# Designing a nanobody against an XRE-type DNA-binding protein

The target is an XRE-type DNA-binding protein from Gammaproteobacteria.

Target sequence: MNTQNIFELLTDDPVEYTLNSLKAKLAIALVELIREKGWTQTATAEQLQISQPRVSNLVRGKLDKFSIDALLSMLVRTGYKIDSTFDPSNSSIPLTMEVKKGR

Starting nanobody, numbered sequentially along the chain: QVQLVESGGGMVQPGGSLRLSCAASGFTGPIALASWVRRAPGKGPEWVSTILWSGGKTSYADSVKGRFTISRDNAKNTLYLQMNSLKPEDTALYYCTAIDSSFGFLYLLLGGYWGQGTQVTVSS

Predicted starting complex, target first:
């Protein structure tokens, strides 16, 4: 589903817009992994190393309860890989980051 | 339990207008967000518009911005979509979806409550 404009409901600030869009994508990836694995709320809490109330917030889509750091940490704990390429001499694309499902 | 019932679809010529309605019932708490989503023949779902129930702030997909207006009647628990300047590309089954205040914004994308849909057909 194309959701790009929907985050304007949360904020007029382009920084917050950008961060919420990224948080949503990370959270969706995490929730889809939870569904694919068939984990209970208890198992999810153990796998993600967060409390059960935080699992409830995640699966209920309460994006304001999470930081990008927290979402990335949970993705890495479940086997996602984060690869990056950094070339400060590349004036248009000095940094790329890929969040990849583990094998 | 929760029921969302869409109505107001039909056949119109390009440039025409339609007003869709979605009557909501059975929510245990107040509606927090409501959206229109459409599914064209042979395609997956496409988000059209969302309204924050409190305050009425709205957002639209680029493909409908300026032509469609989402609104709600809080007293009737009813969501509306005014569709103007309709194009053949707007032909789709239109669904409403909503979440109550016990869910967060992202849950609308993960699986809110859904209606049965109302067909809109735009052809010359």

All structures here, and all gains or losses of binding, are computed rather than measured.

1. True or false: L109Q, which replaces a CDR3 leucine resting against target T3 and I28, would cost the nanobody some of its binding? True, binding is predicted to fall. The variant cannot be placed reliably on the target, so its new contacts are unknown. A polar amide is probably a poor partner for the hydrocarbon side chain of target I28. The starting design remains the incumbent, the best design so far.

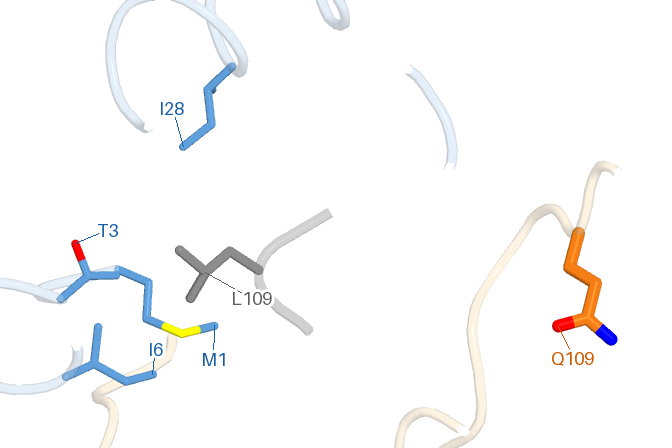
L109Q beside target M1, T3, I6 and I28, with the old side chain in gray, the new one in orange and target residues in blue. The close-ups each come from a single predicted structure, whose polar contacts are dashed; the description keeps to bonds found in a majority of the models.

2. Are S59T, S101N and F105Y together affinity-enhancing, affinity-reducing or affinity-neutral? In CDR2, S59 hydrogen-bonds to target E8 and the N5 backbone and touches L9. In CDR3, S101 has no steady partner, while F105 lies against target I6, F7, L9 and L10 and shares a backbone hydrogen bond with G61. The set is predicted to be affinity-reducing. No dependable bound structure emerges, and the loss cannot be assigned to any one swap.

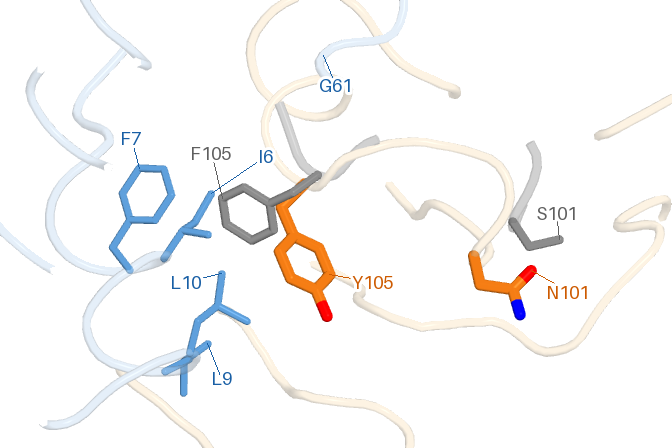
F105Y and S101N, with target I6, F7, L9, L10 and G61.

3. G104 in CDR3 makes a backbone-to-backbone hydrogen bond with target R60, so is G104S a good idea or a bad idea for binding? A bad idea, as modelled binding drops. The variant's position on the target is uncertain. Glycine allows backbone shapes that other residues resist, and the loop may need one here.

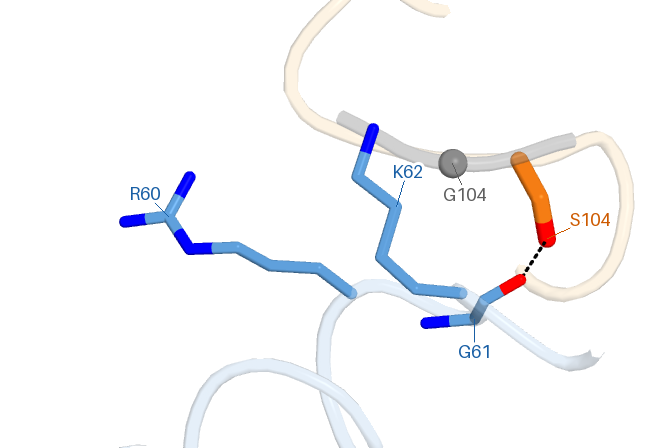
G104S, with target R60, G61 and K62.

4. What is the binding outcome of S59T, F105Y and L106V? Binder S59 and F105 hold the contacts given in round 2, while L106 in CDR3 touches target A24, I28 and G61 and bonds to the G61 backbone. The prediction is an improvement, and this variant becomes the incumbent. T59 touches only target L9, Y105 touches target L10, and V106 meets target F7, A24 and I28. Binder L52 gains target L10, and binder L108 and L109 reach target M1. The old residues' hydrogen bonds disappear, as do those from binder Y60 and D62 to target N5, and binder W47 leaves target I6. Nonpolar packing may outweigh these losses. The contrast with round 2 suggests that adding L106V, omitting S101N, or both make the difference.

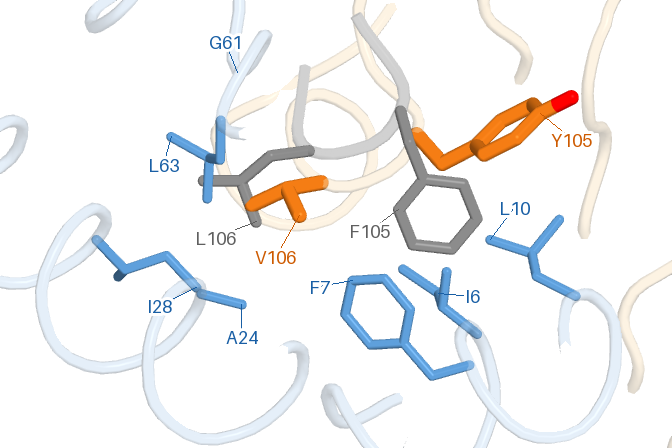
L106V and F105Y, with target residues including F7, L10, A24 and I28.

5. How do F103P, V106M and L110G affect affinity? In CDR3, F103 leans on target R60, V106 on target F7, A24 and I28, and L110 on target I28 and V31, with its backbone bonded to R35. Predicted affinity decreases sharply, and no trustworthy complex is found. Proline restricts the backbone, methionine needs more room and glycine removes a packing side chain, so any of them could contribute.

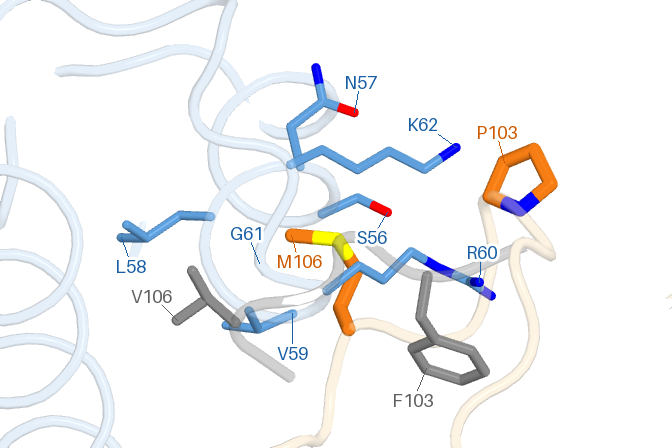
V106M and F103P, with the target stretch from S56 to K62.

6. True or false: L110R alone, replacing the binder leucine that covers target I28 and V31 and bonds through its backbone to R35, would weaken binding? True, and the predicted loss is large. With no clear binding arrangement to inspect, the likely explanation is that arginine brings a positive charge onto a nonpolar patch beside the target's own positive R35.

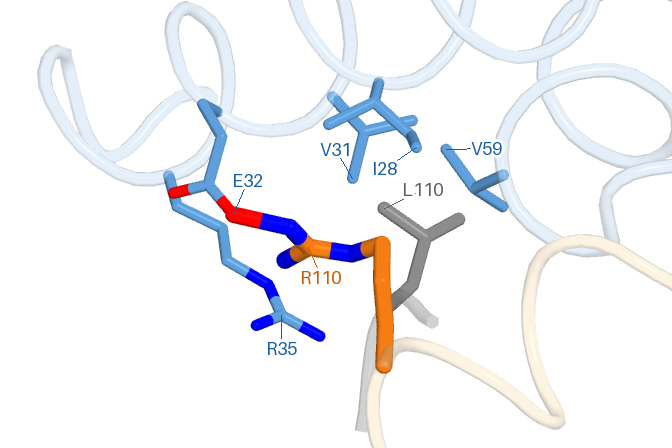
L110R, with target I28, V31, E32, R35 and V59.

7. Do T58V, Y105T and L109D enhance affinity, reduce it or leave it alone? T58 in CDR2 only grazes target L9, binder Y105 touches target L10, and binder L109 now nestles among target M1, N2, T3, I6 and I28. They are computed to reduce it greatly, leaving the new contacts unresolved. Burying a charged aspartate at binder position 109 is a plausible cause, in line with round 1, but losing the ring at 105 may also matter.

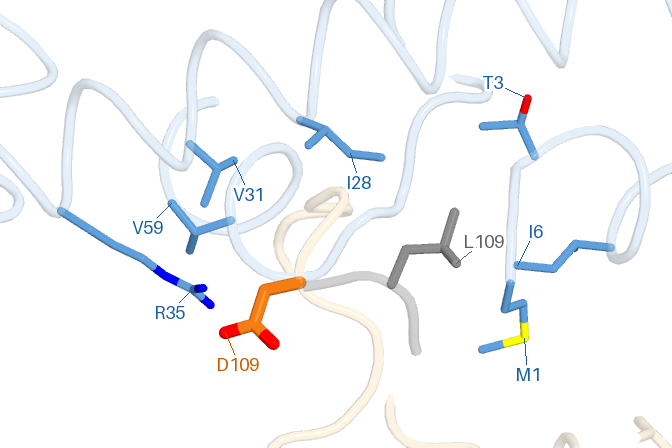
L109D, with target residues including M1, T3, I6 and I28.

8. T50V changes a CDR2 threonine that sits against target L9: good idea or bad idea? A very good idea, since predicted affinity rises greatly, and the swap joins the incumbent. V50 still touches target L9, but the nanobody shifts on the target. Framework W47 trades packing against target M1 and N5 for packing against I6 and a backbone hydrogen bond to N5. Binder T59 bonds to the target L9 backbone, and binder L52 leaves target L10. Valine has nearly the shape of threonine, with a methyl in place of the hydroxyl, which probably suits a leucine neighbour better.

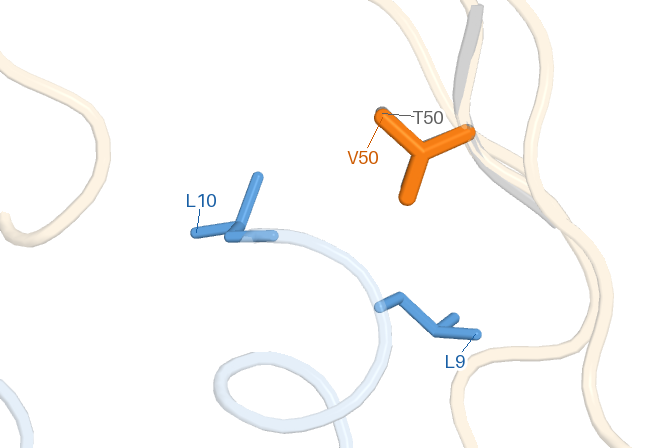
T50V, with target L9 and L10.

9. What happens to binding with S102A, F103M and V106W? Binder S102 brushes target R60 and K62, binder F103 rests on target R60, and binder V106 now fits among target A24, I28, G61 and L63. A large reduction is predicted, without a credible bound structure. Tryptophan may be too bulky for the space that valine fills, although the other swaps could share the blame.

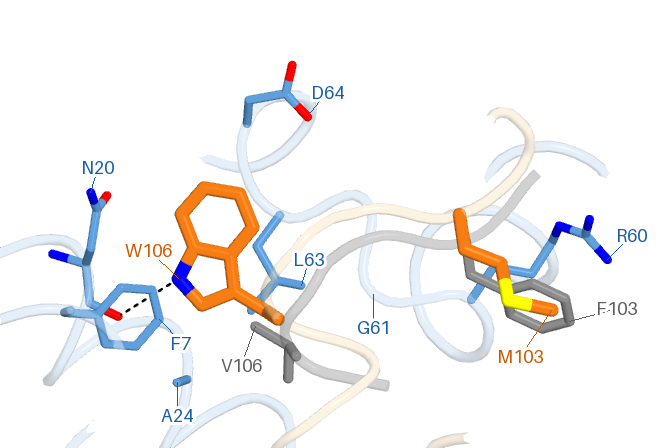
V106W and F103M, with target residues including A24, R60, G61 and L63.

10. What is the effect on affinity of V50Y, T59E and L109N? Binder V50 and T59 both touch target L9, with T59 also bonding to its backbone, and binder L109 lies against target F7 and I28. Computed affinity decreases steeply, and where the variant would sit is unclear. Crowding at binder position 50, a new charge at 59 and polarity at 109 are all possible causes.

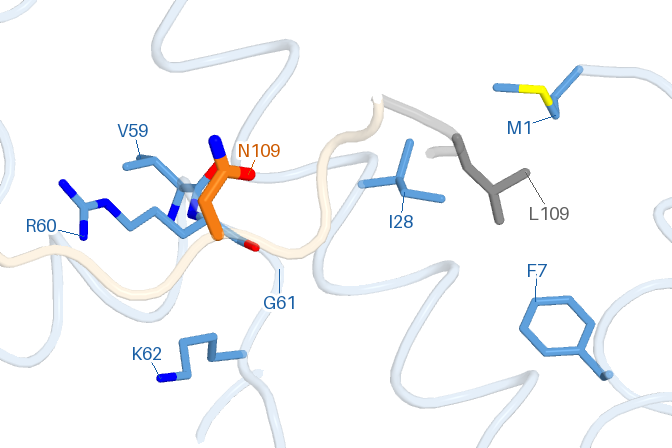
L109N, with target residues including M1, F7, I28 and V59.

11. True or false: Y105T, L109F and L110I would cost some binding? Binder Y105 contacts target F7 and L10, binder L109 contacts target F7 and I28, and binder L110 holds target I28, V31 and R35. True, much of the predicted binding is lost, and the new contacts cannot be established. Y105T also appears in round 7, so the missing ring is a suspect. Both leucine replacements stay nonpolar, but their shapes may fit poorly.

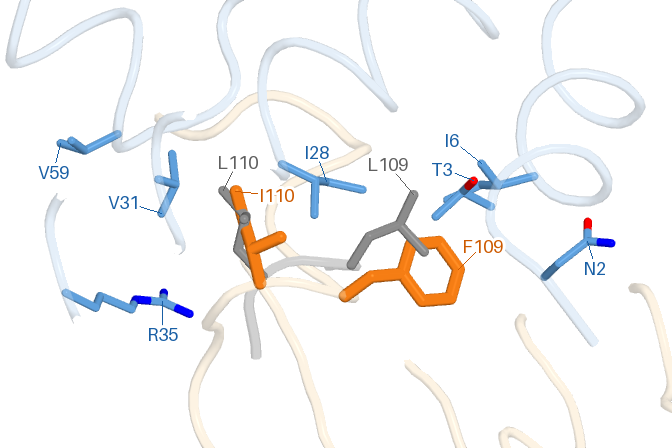
L110I and L109F, with target residues including I6, I28, V31 and R35.

12. Which category fits G104Q, Y107A and L109F: enhancing, reducing or neutral? In CDR3, G104 bonds to the backbone of target R60, Y107 lies against that same residue, and L109 touches target F7 and I28. The prediction is strongly affinity-reducing, with no settled placement on the target. The loop loses a flexible glycine and an aromatic contact while gaining bulk at 109, and these possible costs cannot be separated.

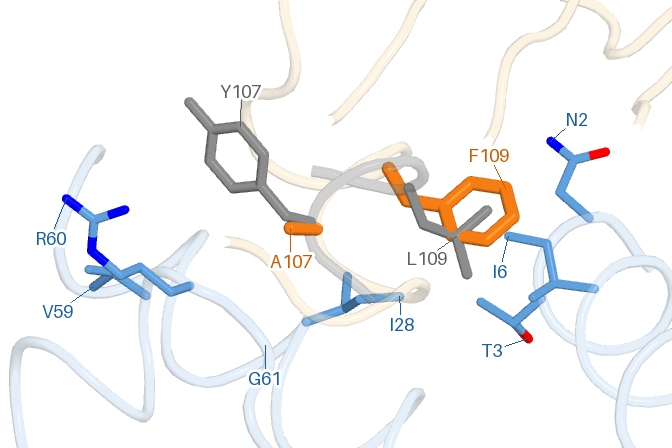
L109F and Y107A, with target residues including I6, I28 and R60.

13. Is it a good or bad idea to restore the original leucine with V106L, where the binder's valine meets target A24, I28, G61 and L63? A bad idea, as expected binding drops. Leucine reaches the same target residues, but neighbouring binder Y105 loses target F7. The longer side chain may nudge the loop out of its best fit. This single swap supports a contribution from valine in round 4, and V106 stays.

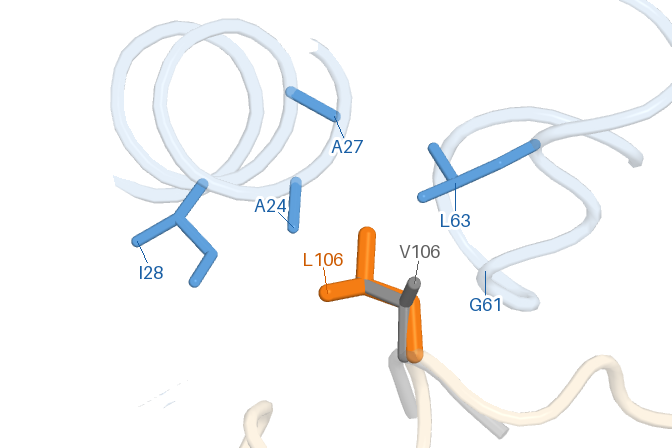
V106L, with target A24, A27, I28, G61 and L63.

14. What is the binding outcome of K57Q, at a CDR2 lysine that has no lasting target contact in the incumbent? An improvement is predicted, and the swap is carried forward. Q57 has no steady partner either. Elsewhere, framework W114 gains target M1, and binder T59 stops packing against target L9. These contacts do not clearly explain the gain.

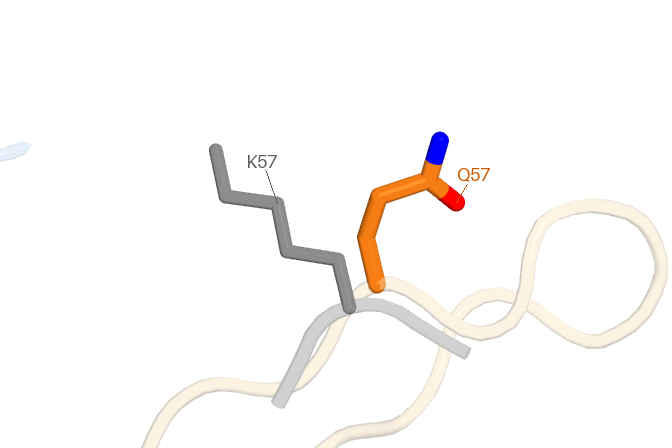
K57Q, with no target residue near enough to be drawn.

15. How does affinity respond to F103D, which replaces the binder ring lying against target R60? Modelled affinity decreases greatly. D103 forms a salt bridge with target R60, and the binder S102 backbone bonds to target K62. However, binder W47 loses its hydrogen bond to target N5, and binder V106 loses target I28. A salt bridge must compete with water, and it probably cannot repay the loss of a broad ring against the arginine.

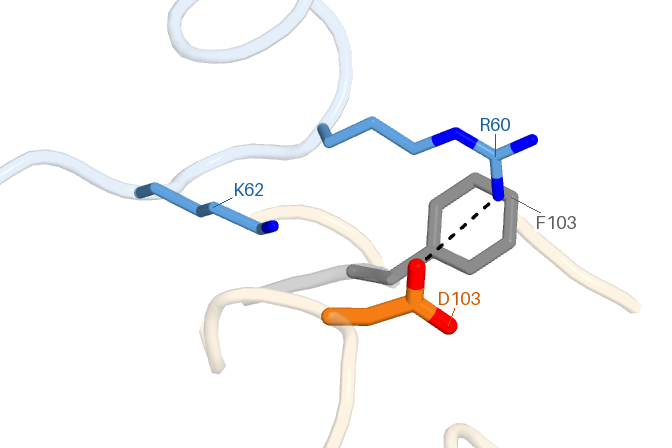
F103D, with target R60 and K62.

16. True or false: G104S would weaken the present incumbent, whose glycine still bonds to the backbone of target R60? True, predicted binding falls. S104 keeps that bond, adds another to the target G61 backbone and touches K62. Binder Y105 gains target I6, while binder W114 loses target M1. As in round 3, the loop may prefer glycine's backbone freedom, with strain outweighing the added contacts.

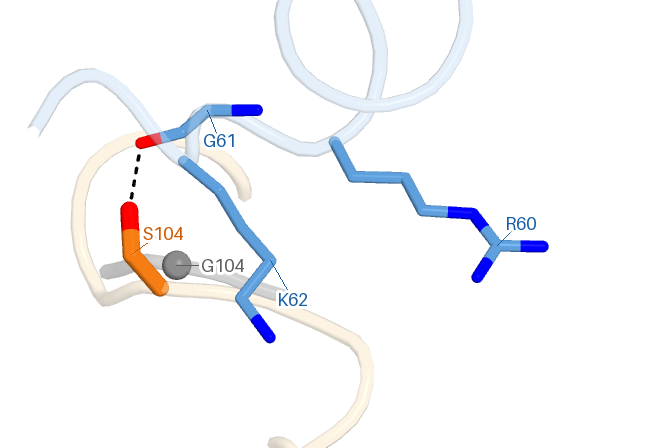
G104S, shown beside target R60, G61 and K62.

17. Would you class F103W, Y105W and Y107G as enhancing, reducing or neutral for affinity? Binder F103 and Y107 both rest against target R60, and binder Y105 touches target F7 and L10. They are predicted to be strongly reducing. W103 keeps target R60 and W105 adds target I6, but G107 scarcely reaches target R60 and G61. Binder L52 and T59 gain packing against target L9, and T59 also meets target N5. Lost are the hydrogen bond from binder T59 to target L9 and binder W114's contact with target M1. Removing the ring at 107 may cost more than the tryptophans offer, though no round tests it alone.

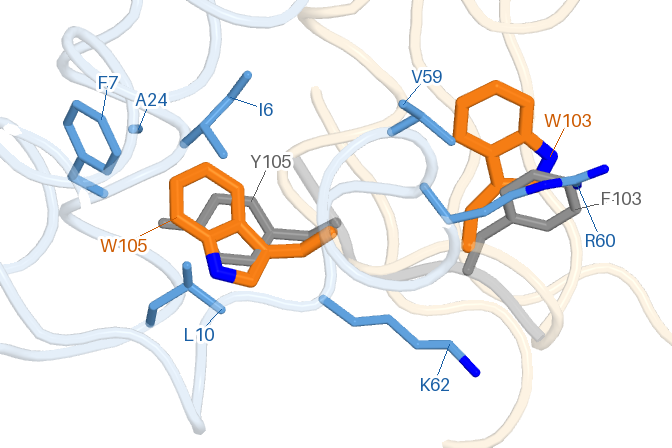
Y105W and F103W, with target residues including I6, F7, L10 and R60.

The best design overall is the incumbent from round 14, carrying T50V, K57Q, S59T, F105Y and L106V. It is predicted to bind far better than the start, and its modelled interface is moderately confident.

Final sequence: QVQLVESGGGMVQPGGSLRLSCAASGFTGPIALASWVRRAPGKGPEWVSVILWSGGQTTYADSVKGRFTISRDNAKNTLYLQMNSLKPEDTALYYCTAIDSSFGYVYLLLGGYWGQGTQVTVSS

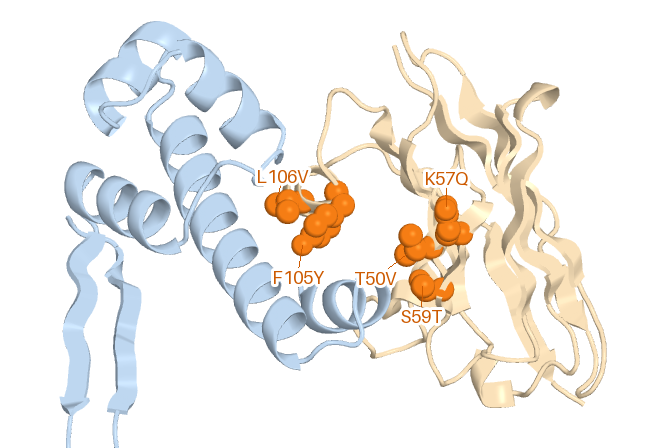
The whole final complex, with the target in pale blue, the binder in pale orange and the side chains that differ from the start as orange spheres.

Against this target, the predictions favor nonpolar side chains of the right size on its helices. In CDR3, that means compact V106 against target A24, I28, G61 and L63, L109 against target T3, I6, F7 and I28, and L110 against target I28 and V31, with a backbone bond to R35. Binder Y105 covers target F7 and L10, although its benefit is never isolated. In CDR2, valine is favored over threonine at position 50 beside target L9, and binder T59 bonds to that leucine's backbone. Framework W47 holds target N5 and I6. Glutamine is favored over lysine at binder position 57 despite making no steady contact.

At the target loop around R60, the predictions favor keeping the binder's aromatic F103 and its G104, and probably Y107 as well. They argue against a polar residue at binder position 109, arginine at 110, aspartate at 103, serine at 104 and anything longer than valine among the residues tried at 106. An added salt bridge or hydrogen bond is not enough to raise predicted affinity here if it comes at the expense of packing or loop fit.